# Substitutions in a nanobody against a DUF3310 protein

The target is a DUF3310 domain-containing protein from Caudoviricetes.

Target sequence, possibly one domain of the protein: MTDHDAVNHPRHYTSHPSGVECLQITRLLSFDAGNAVKYVWRTDLKNGLEDLDKARFYLADHLREIGQYATMPTRAIVLLDLVARAEVELHGRGHYRPRFFRAMVLGDTAAAHLIVNTHLEEIQP

Starting nanobody, numbered sequentially along the chain: EVQLVESGGGLVQAGGSLRLSCVASGIIDDNHFMAWYRQPPGNERDWVATIYRKRTDYADSVKGRFTVSRDNAKNTLYLQMNSLEPEDTATYYCWDIDYWIWGQGTLVTVSS

Co-folded model of the target and the binder:
């Protein structure tokens, strides 16, 4: 029955140019870090402003309740690096998306929060 | 290939100050997300400070004591470290997220 989620979020969640699927990463991370990754992942596919605001919320919650670093298992690091490389190819190295994924390779939620927050402030009057 | 080269590390007594420099072989400007990290002996690398445009952010442990700044004309990132404590002993690394590159590090030792 959970496979029907693929019907509602089909190609968009499983078709990242890196070949990586979002769940392969997020299932390895804490709740806050995983949600931050999920919502930045979605910004190319859904309501970008709302999703970025959600990512910002989870990064801020992590900083407040856990600390500046997320635990990053080796597999998550490898997968995030593949995603970040593909994002650079798509958007260029100065875009907020590859910056975010690179920050998460390091588990640096403070850098990730700054990246997301800065972008939100630039696109909102 | 862009390289980052840190310098300015050394031995300093507690309460002292040091200024670290990180020179980039490529252009760095206000749109580069750059940071300082440090790795205490036998520990993992910890974030210290980040600079992006006119915004700076600091780890709680260094806030008020350390200042990050950038001179774009010289392609150089700085870390001014004041009121140094033995806990600040570490190898300090410069990082540029957009080039995805680390420097080789500069050792700071703070003695009591």
């Amino acid at each position: 029955m959970t496979d029907h989620d693929a019907v509602n979020h089909p190609r968009h969640y499983t078709s990242h140019p890196s070949g990586v699927e979002c769940l392969q990463i997020t299932r390895l991370l804490s709740f806050d870090a995983g949600n931050a990754v999920k919502y930045v992942w979605r910004t190319d596919l859904k309501n970008g402003l709302e999703d970025l605001d959600k990512a910002r919320f989870y990064l801020a919650d992590h900083l407040r309740e856990i600390g500046q670093y997320a635990t990053m298992p080796t597999r998550a690091i490898v997968l995030l690096d593949l995603v970040a490389r593909a994002e650079v190819e798509l958007h260029g190295r100065g875009h907020y998306r590859p910056r975010f994924f690179r920050a998460m390779v390091l588990g640096d939620t403070a850098a990730a929060h700054l990246i997301v927050n800065t972008h939100l402030e630039e696109i909102q009057p | 290939e862009v390289q980052l080269v840190e310098s300015g590390g050394g031995l300093v007594q507690a309460g002292g100050s040091l200024r670290l420099s990180c020179v980039a072989s490529g252009i760095i400007d206000d749109n580069h997300f750059m940071a300082w990290y440090r790795q205490p002996p036998g520990n993992e690398r910890d974030w210290v400070a980040t600079i992006y445009r006119k915004r700076t952010d600091y780890a709680d442990s260094v806030k008020g004591r350390f200042t990050v700044s950038r001179d774009n004309a010289k392609n150089t990132l700085y870390l001014q470290m004041n009121s140094l404590e033995p806990e600040d002993t570490a190898t300090y690394y410069c990082w540029d997220i957009d080039y995805w590159i680390w420097g080789q590090g500069t050792l700071v030792t703070v003695s009591s």

Every structure and effect described here comes from computational prediction, not from measurement.

## Hydrophobic side chains in the binding loops

Binding is first evaluated for Tyr52Arg/Trp95Phe/Ile97Pro, which is predicted to hurt it severely. In the starting nanobody, CDR2 residue Tyr52 rests against target Arg99 and Thr118. In CDR3, Trp95 covers target Leu106, while Ile97 lies against target Arg99 and Arg102 and makes a backbone hydrogen bond to the latter. The variant has no reliable pose. Arginine may be repelled by target Arg99, and proline restricts the backbone and lacks an amide hydrogen, but the effects cannot be separated. The starting nanobody remains the working design.

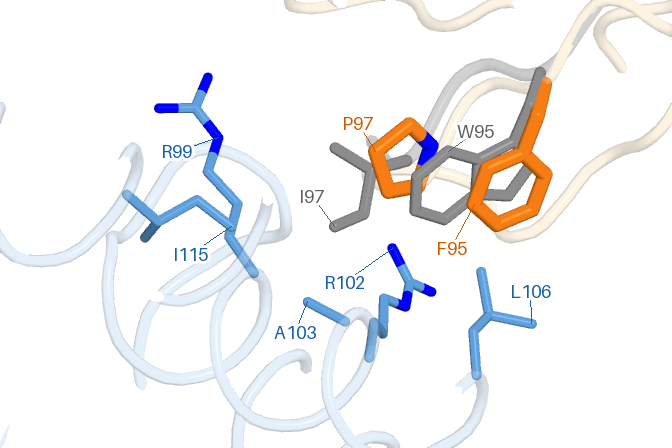
Ile97Pro and Trp95Phe overlaid on the earlier pose near target Arg99, Arg102 and Leu106, with old side chains gray, new ones orange and target residues blue. Here and below, any dashes link polar atoms that lie close in one sampled model; the text counts only contacts that most of the models share.

For the Phe33Leu/Tyr52Asp/Trp100Asp variant, predicted binding deteriorates sharply. Phe33 in CDR1 normally touches target Arg99, Leu114 and Ile115, and Trp100 in CDR3 covers target Arg102, Val105 and Leu106. No dependable complex emerges, and the design is dropped. Although aspartate can pair with arginine, it probably cannot replace a ring's broad nonpolar surface.

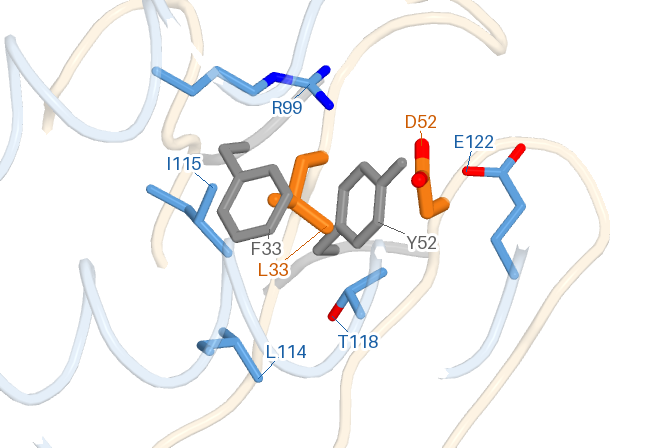
Phe33Leu and Tyr52Asp near target Arg99, Leu114, Ile115 and Thr118.

The computed effect of Tyr52Phe/Asp57Leu/Trp100Phe on binding is strongly favorable. Phe52 keeps the tyrosine's partners and adds target Leu114. Leu57, also in CDR2, reaches that same leucine, whereas Asp57 had no lasting contact. Phe100 holds target Arg102 and Val105 but gives up Leu106, and the binder's Phe33 trades target Arg99 for Ala111. A fuller hydrophobic cluster around target Leu114 plausibly explains the gain, though no substitution is isolated. This becomes the working design.

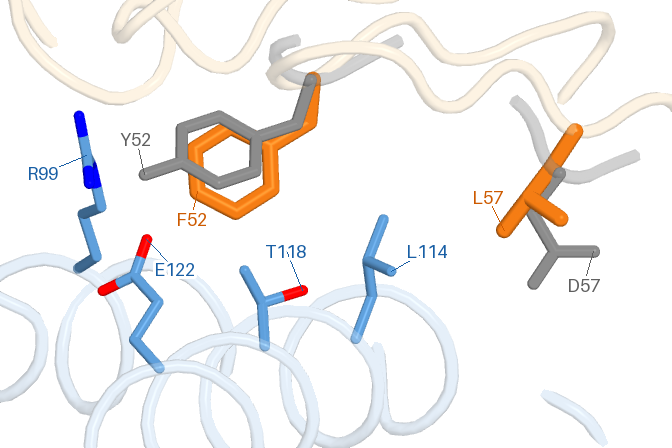
Tyr52Phe and Asp57Leu near target Arg99, Leu114 and Thr118.

## Loops facing the target's arginines

Asp98Leu/Phe100Ser is expected to hurt binding greatly. Asp98 in CDR3 forms a salt bridge with target Arg99 and backbone hydrogen bonds with target Arg93 and Arg102. Leucine cannot make that bridge, and serine is probably too small to cover target Arg102 and Val105 as Phe100 does. The variant cannot be placed with confidence and is discarded.

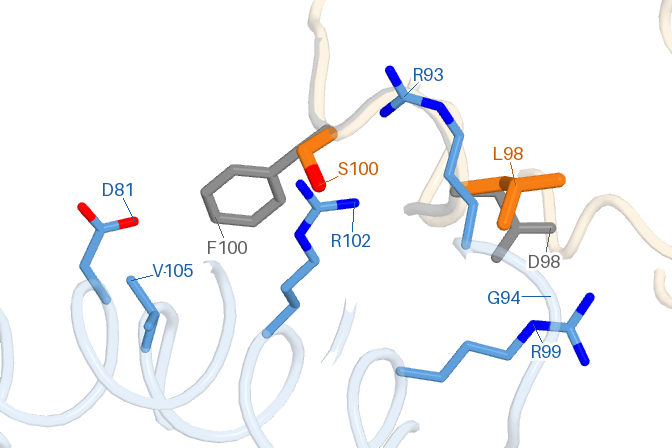
Asp98Leu and Phe100Ser overlaid on the earlier pose near target Arg93, Arg99, Arg102 and Val105.

With Asn31Ser/Tyr99Asn/Phe100Tyr, modelled binding deteriorates steeply. In the working design, which is retained, Asn31 in CDR1 makes a backbone hydrogen bond to target Arg99, and the binder's Tyr99 leans on target Arg93. The variant's pose is uncertain. Losing the ring at binder position 99 could matter, as could adding a hydroxyl near target Val105.

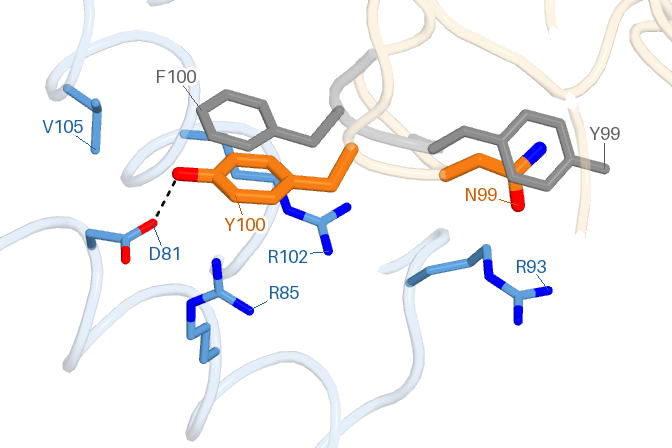
Phe100Tyr and Tyr99Asn near target Arg93, Arg102 and Val105.

## CDR2 and the helix from target Leu114 to Glu122

The predicted effect of Phe52His/Arg53Gly/Leu57Phe is unfavorable. His52 only grazes target Arg99, Thr118 and Glu122, and loses Leu114. Glycine removes Arg53's salt bridge to target Glu122, along with its potentially repulsive approach to target Arg99. Phe57 still touches target Leu114, so the losses at binder positions 52 and 53 are the likelier causes. The working design stays.

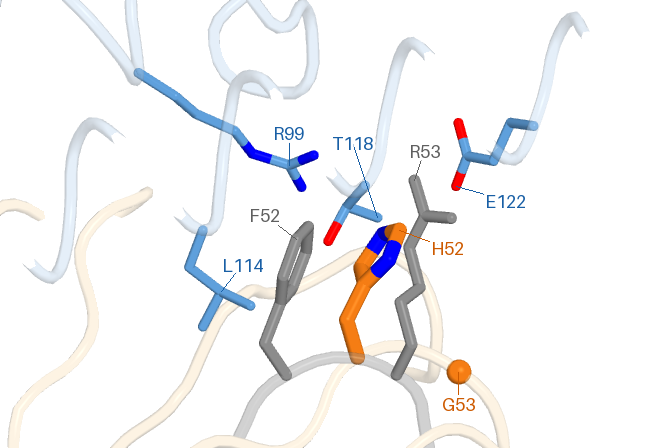
Phe52His and Arg53Gly near target Arg99, Leu114, Thr118 and Glu122.

Evaluating Arg53Lys/Trp95Phe/Asp98Glu shows that it helps predicted binding. Lys53 keeps the salt bridge to target Glu122 and now also lies against that residue, though it remains near the positive target Arg99. Phe95 preserves contact with target Leu106, which the binder's Phe100 regains. The longer Glu98 keeps the salt bridge to target Arg99 and adds packing against it. These conservative changes may refine the fit while preserving the charge pairs, and all three enter the working design.

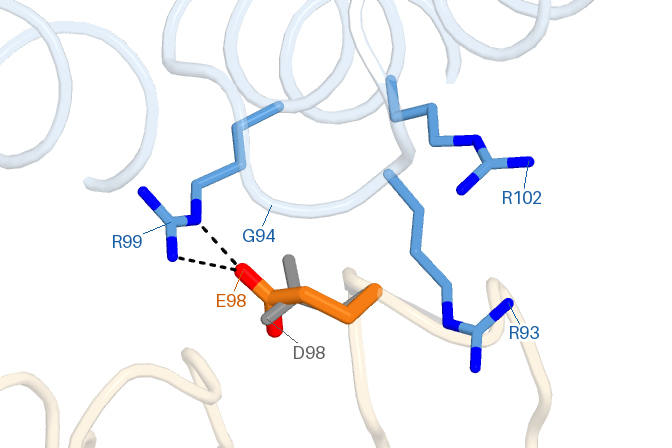
Asp98Glu near target Arg93, Arg99 and Arg102.

For Arg55Lys/Thr56Ile, both in CDR2, modelled binding improves. Lys55 retains the arginine's salt bridge to target Glu121 and exchanges a hydrogen bond to target Thr118 for contact with Leu114. Lysine's hydrocarbon stem can lie on a hydrophobic surface while its tip pairs with an acid. Neither Thr56 nor Ile56 touches the target consistently, so contacts do not explain any contribution from that position. Both substitutions are carried forward.

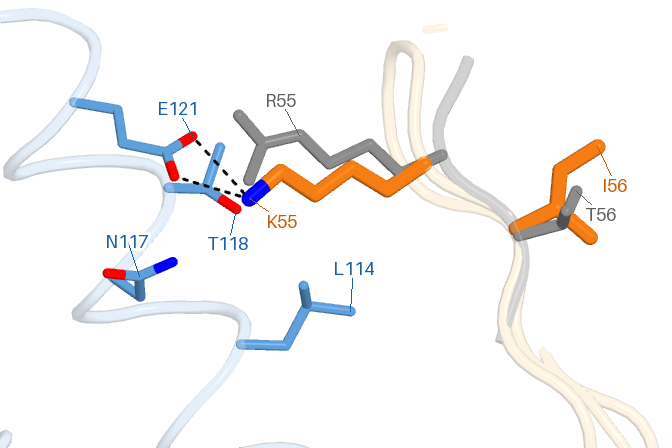
Arg55Lys and Thr56Ile near target Leu114, Thr118 and Glu121.

The computed effect of Lys55Ile/Tyr99Asp is highly unfavorable. Isoleucine might still suit target Leu114 but cannot form the salt bridge to Glu121. Aspartate removes the CDR3 ring that rests on target Arg93, and its opposite charge apparently does not make up for the combined losses. No credible pose results, and the pair is set aside.

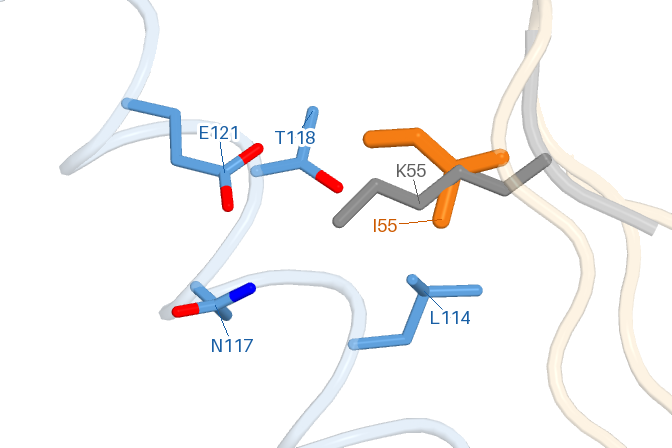
Lys55Ile near target Leu114, Thr118 and Glu121.

## Either side of target Arg99

Phe52His/Glu98Asp is predicted to hurt binding. Phe52 now fits against target Arg99, Leu114, Ile115 and Thr118, whereas His52 again only brushes the surface and misses Leu114 and Ile115. Asp98 keeps the salt bridge to target Arg99 but loses the packing against it. Both histidine designs show the same thin contact, suggesting that this smaller, more polar ring fills the site poorly. Neither substitution is kept.

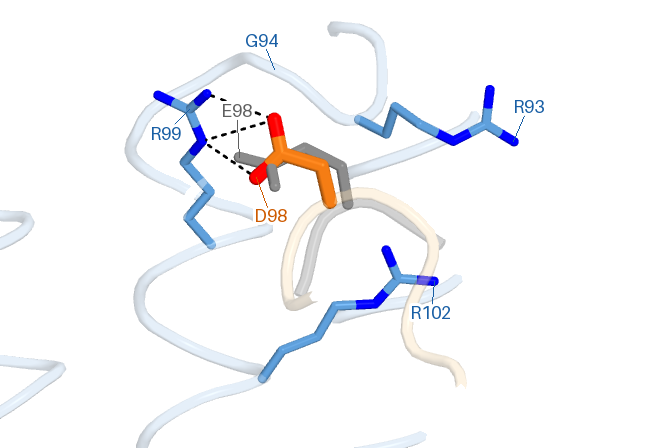
Glu98Asp near target Arg93, Arg99 and Arg102.

For Phe33Ser/Phe52Ile/Glu98Arg, expected binding falls drastically. The substitutions remove both rings that cover target Leu114 and Ile115, and turn the acidic partner of target Arg99 into a like charge. Lost packing and repulsion could each explain why no trustworthy pose is found. The working design is unchanged.

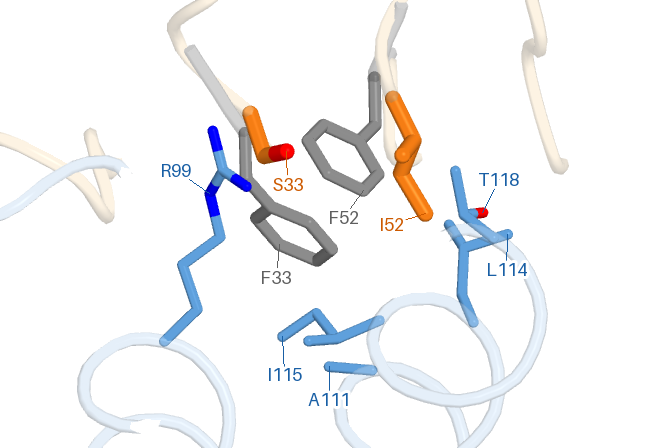
Phe52Ile and Phe33Ser overlaid on the earlier pose near target Arg99, Ala111, Leu114 and Ile115.

The modelled effect of Phe52Asp/Lys55Arg/Glu98Tyr is very unfavorable. Asp52 brings a charge to the hydrophobic site at target Leu114 and Ile115, and Tyr98 cannot form a salt bridge with target Arg99. Arg55 paired with target Glu121 in earlier designs, making it the least likely cause. The variant lacks a well-defined pose and is dropped.

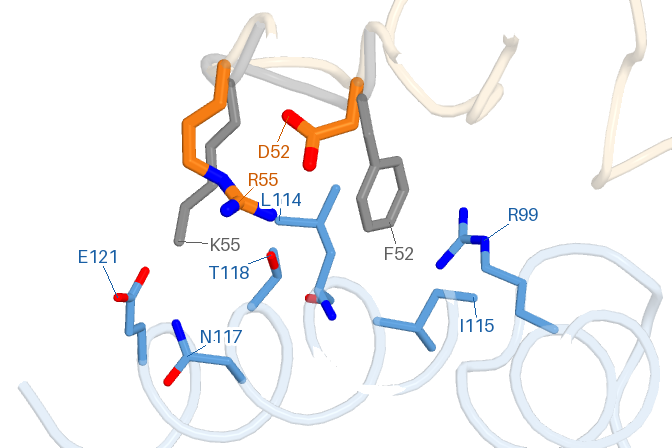
Lys55Arg and Phe52Asp overlaid on the earlier pose near target Leu114, Ile115, Thr118 and Glu121.

## Binder position 31 and CDR3

Evaluation of Asn31Leu/Phe100Leu predicts a large loss of binding. Asn31's hydrogen bond to target Arg99 involves the backbone, so that contact says little about side-chain preference. Leu100 is hydrophobic but lacks the flat face that Phe100 presents to target Arg102, Val105 and Leu106, which may matter. With no settled pose to distinguish the two effects, the cause stays open, and the working design stands.

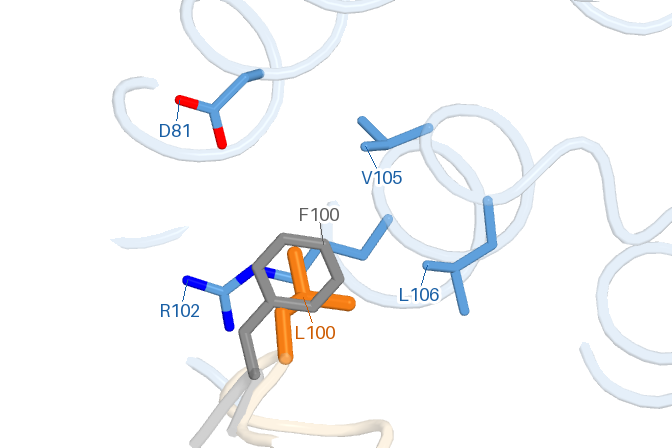
Phe100Leu overlaid on the earlier pose near target Arg102, Val105 and Leu106.

With Asn31Thr/Phe52Asn/Phe100Val, predicted binding deteriorates severely. Besides altering CDR1 beside target Arg99, this design shrinks the side chains facing target Leu114 and Ile115 and target Val105 and Leu106. Uncovering both hydrophobic patches probably explains the absence of a reliable complex. It is not carried forward.

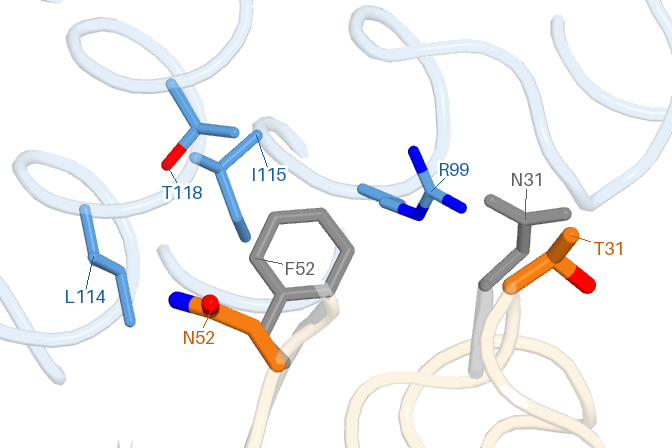
Phe52Asn and Asn31Thr overlaid on the earlier pose near target Arg99, Leu114, Ile115 and Thr118.

The expected effect of Asn31Glu/Phe95Leu/Glu98Gln is strongly unfavorable. Leu95 offers less surface to target Leu106, and Gln98 has no charge to pair with target Arg99. The new acid at binder position 31 does not appear to compensate, although the pose is too uncertain to show why. This design is also discarded.

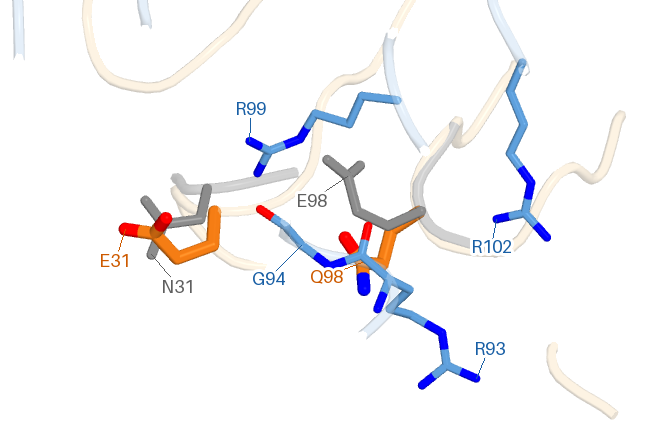
Glu98Gln and Asn31Glu overlaid on the earlier pose near target Arg93, Arg99 and Arg102.

Glu98Gln/Tyr99Phe is computed to hurt binding greatly. Gln98 keeps the backbone hydrogen bonds to target Arg93 and Arg102 and gains contact with Gly94, but loses both the salt bridge and the packing at target Arg99. The binder's Phe99 still rests on target Arg93, while Phe52 loses target Leu114. Glutamine is close to glutamate in shape, so the missing charge is the likeliest cause, though the lost tyrosine hydroxyl may contribute. The working design is retained.

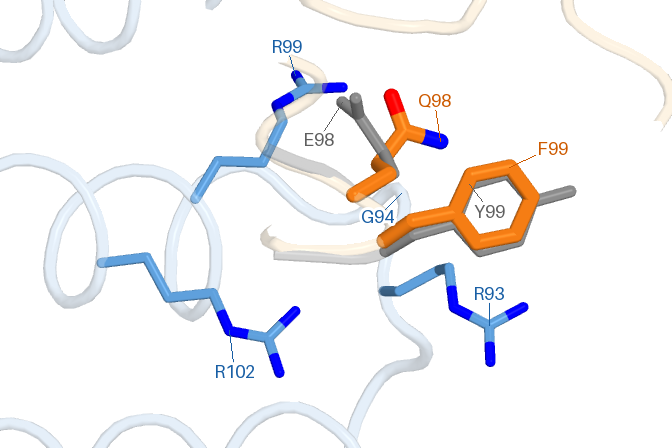
Glu98Gln and Tyr99Phe near target Arg93, Gly94, Arg99 and Arg102.

## The whole interface

The best design overall carries Tyr52Phe/Arg53Lys/Arg55Lys/Thr56Ile/Asp57Leu/Trp95Phe/Asp98Glu/Trp100Phe. Its interface is confidently modelled, and it is predicted to bind far better than the starting nanobody.

Final sequence: EVQLVESGGGLVQAGGSLRLSCVASGIIDDNHFMAWYRQPPGNERDWVATIFKKKILYADSVKGRFTVSRDNAKNTLYLQMNSLEPEDTATYYCFDIEYFIWGQGTLVTVSS

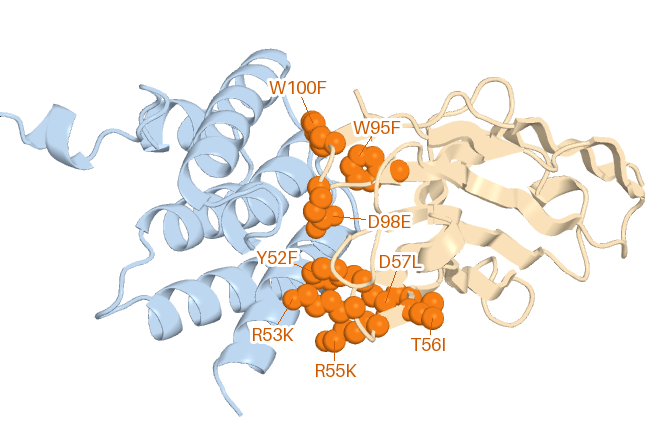
The final complex, with the target pale blue, the binder pale orange and side chains that differ from the start shown as orange spheres.

Because substitutions were made in groups, single-position preferences remain inferences. The predictions favor covering two hydrophobic patches. Target Leu114 and Ile115 take the binder's Phe33 and Phe52, with Leu57 also on Leu114. Target Val105 and Leu106 take Phe100, with Phe95 also on Leu106.

Around these patches, the predictions favor complementary charges: an acid, preferably glutamate, at binder position 98 for target Arg99, and lysines at 53 and 55 for target Glu122 and Glu121. They also support keeping the binder's Asn31 and Ile97, with their backbone hydrogen bonds to target Arg99 and Arg102 respectively, and its Tyr99 against target Arg93.

The changes to avoid are those that recur in designs predicted to bind worse: small, polar or aliphatic replacements for the phenylalanines, loss of the positive charges in CDR2, and above all loss of the negative charge facing target Arg99.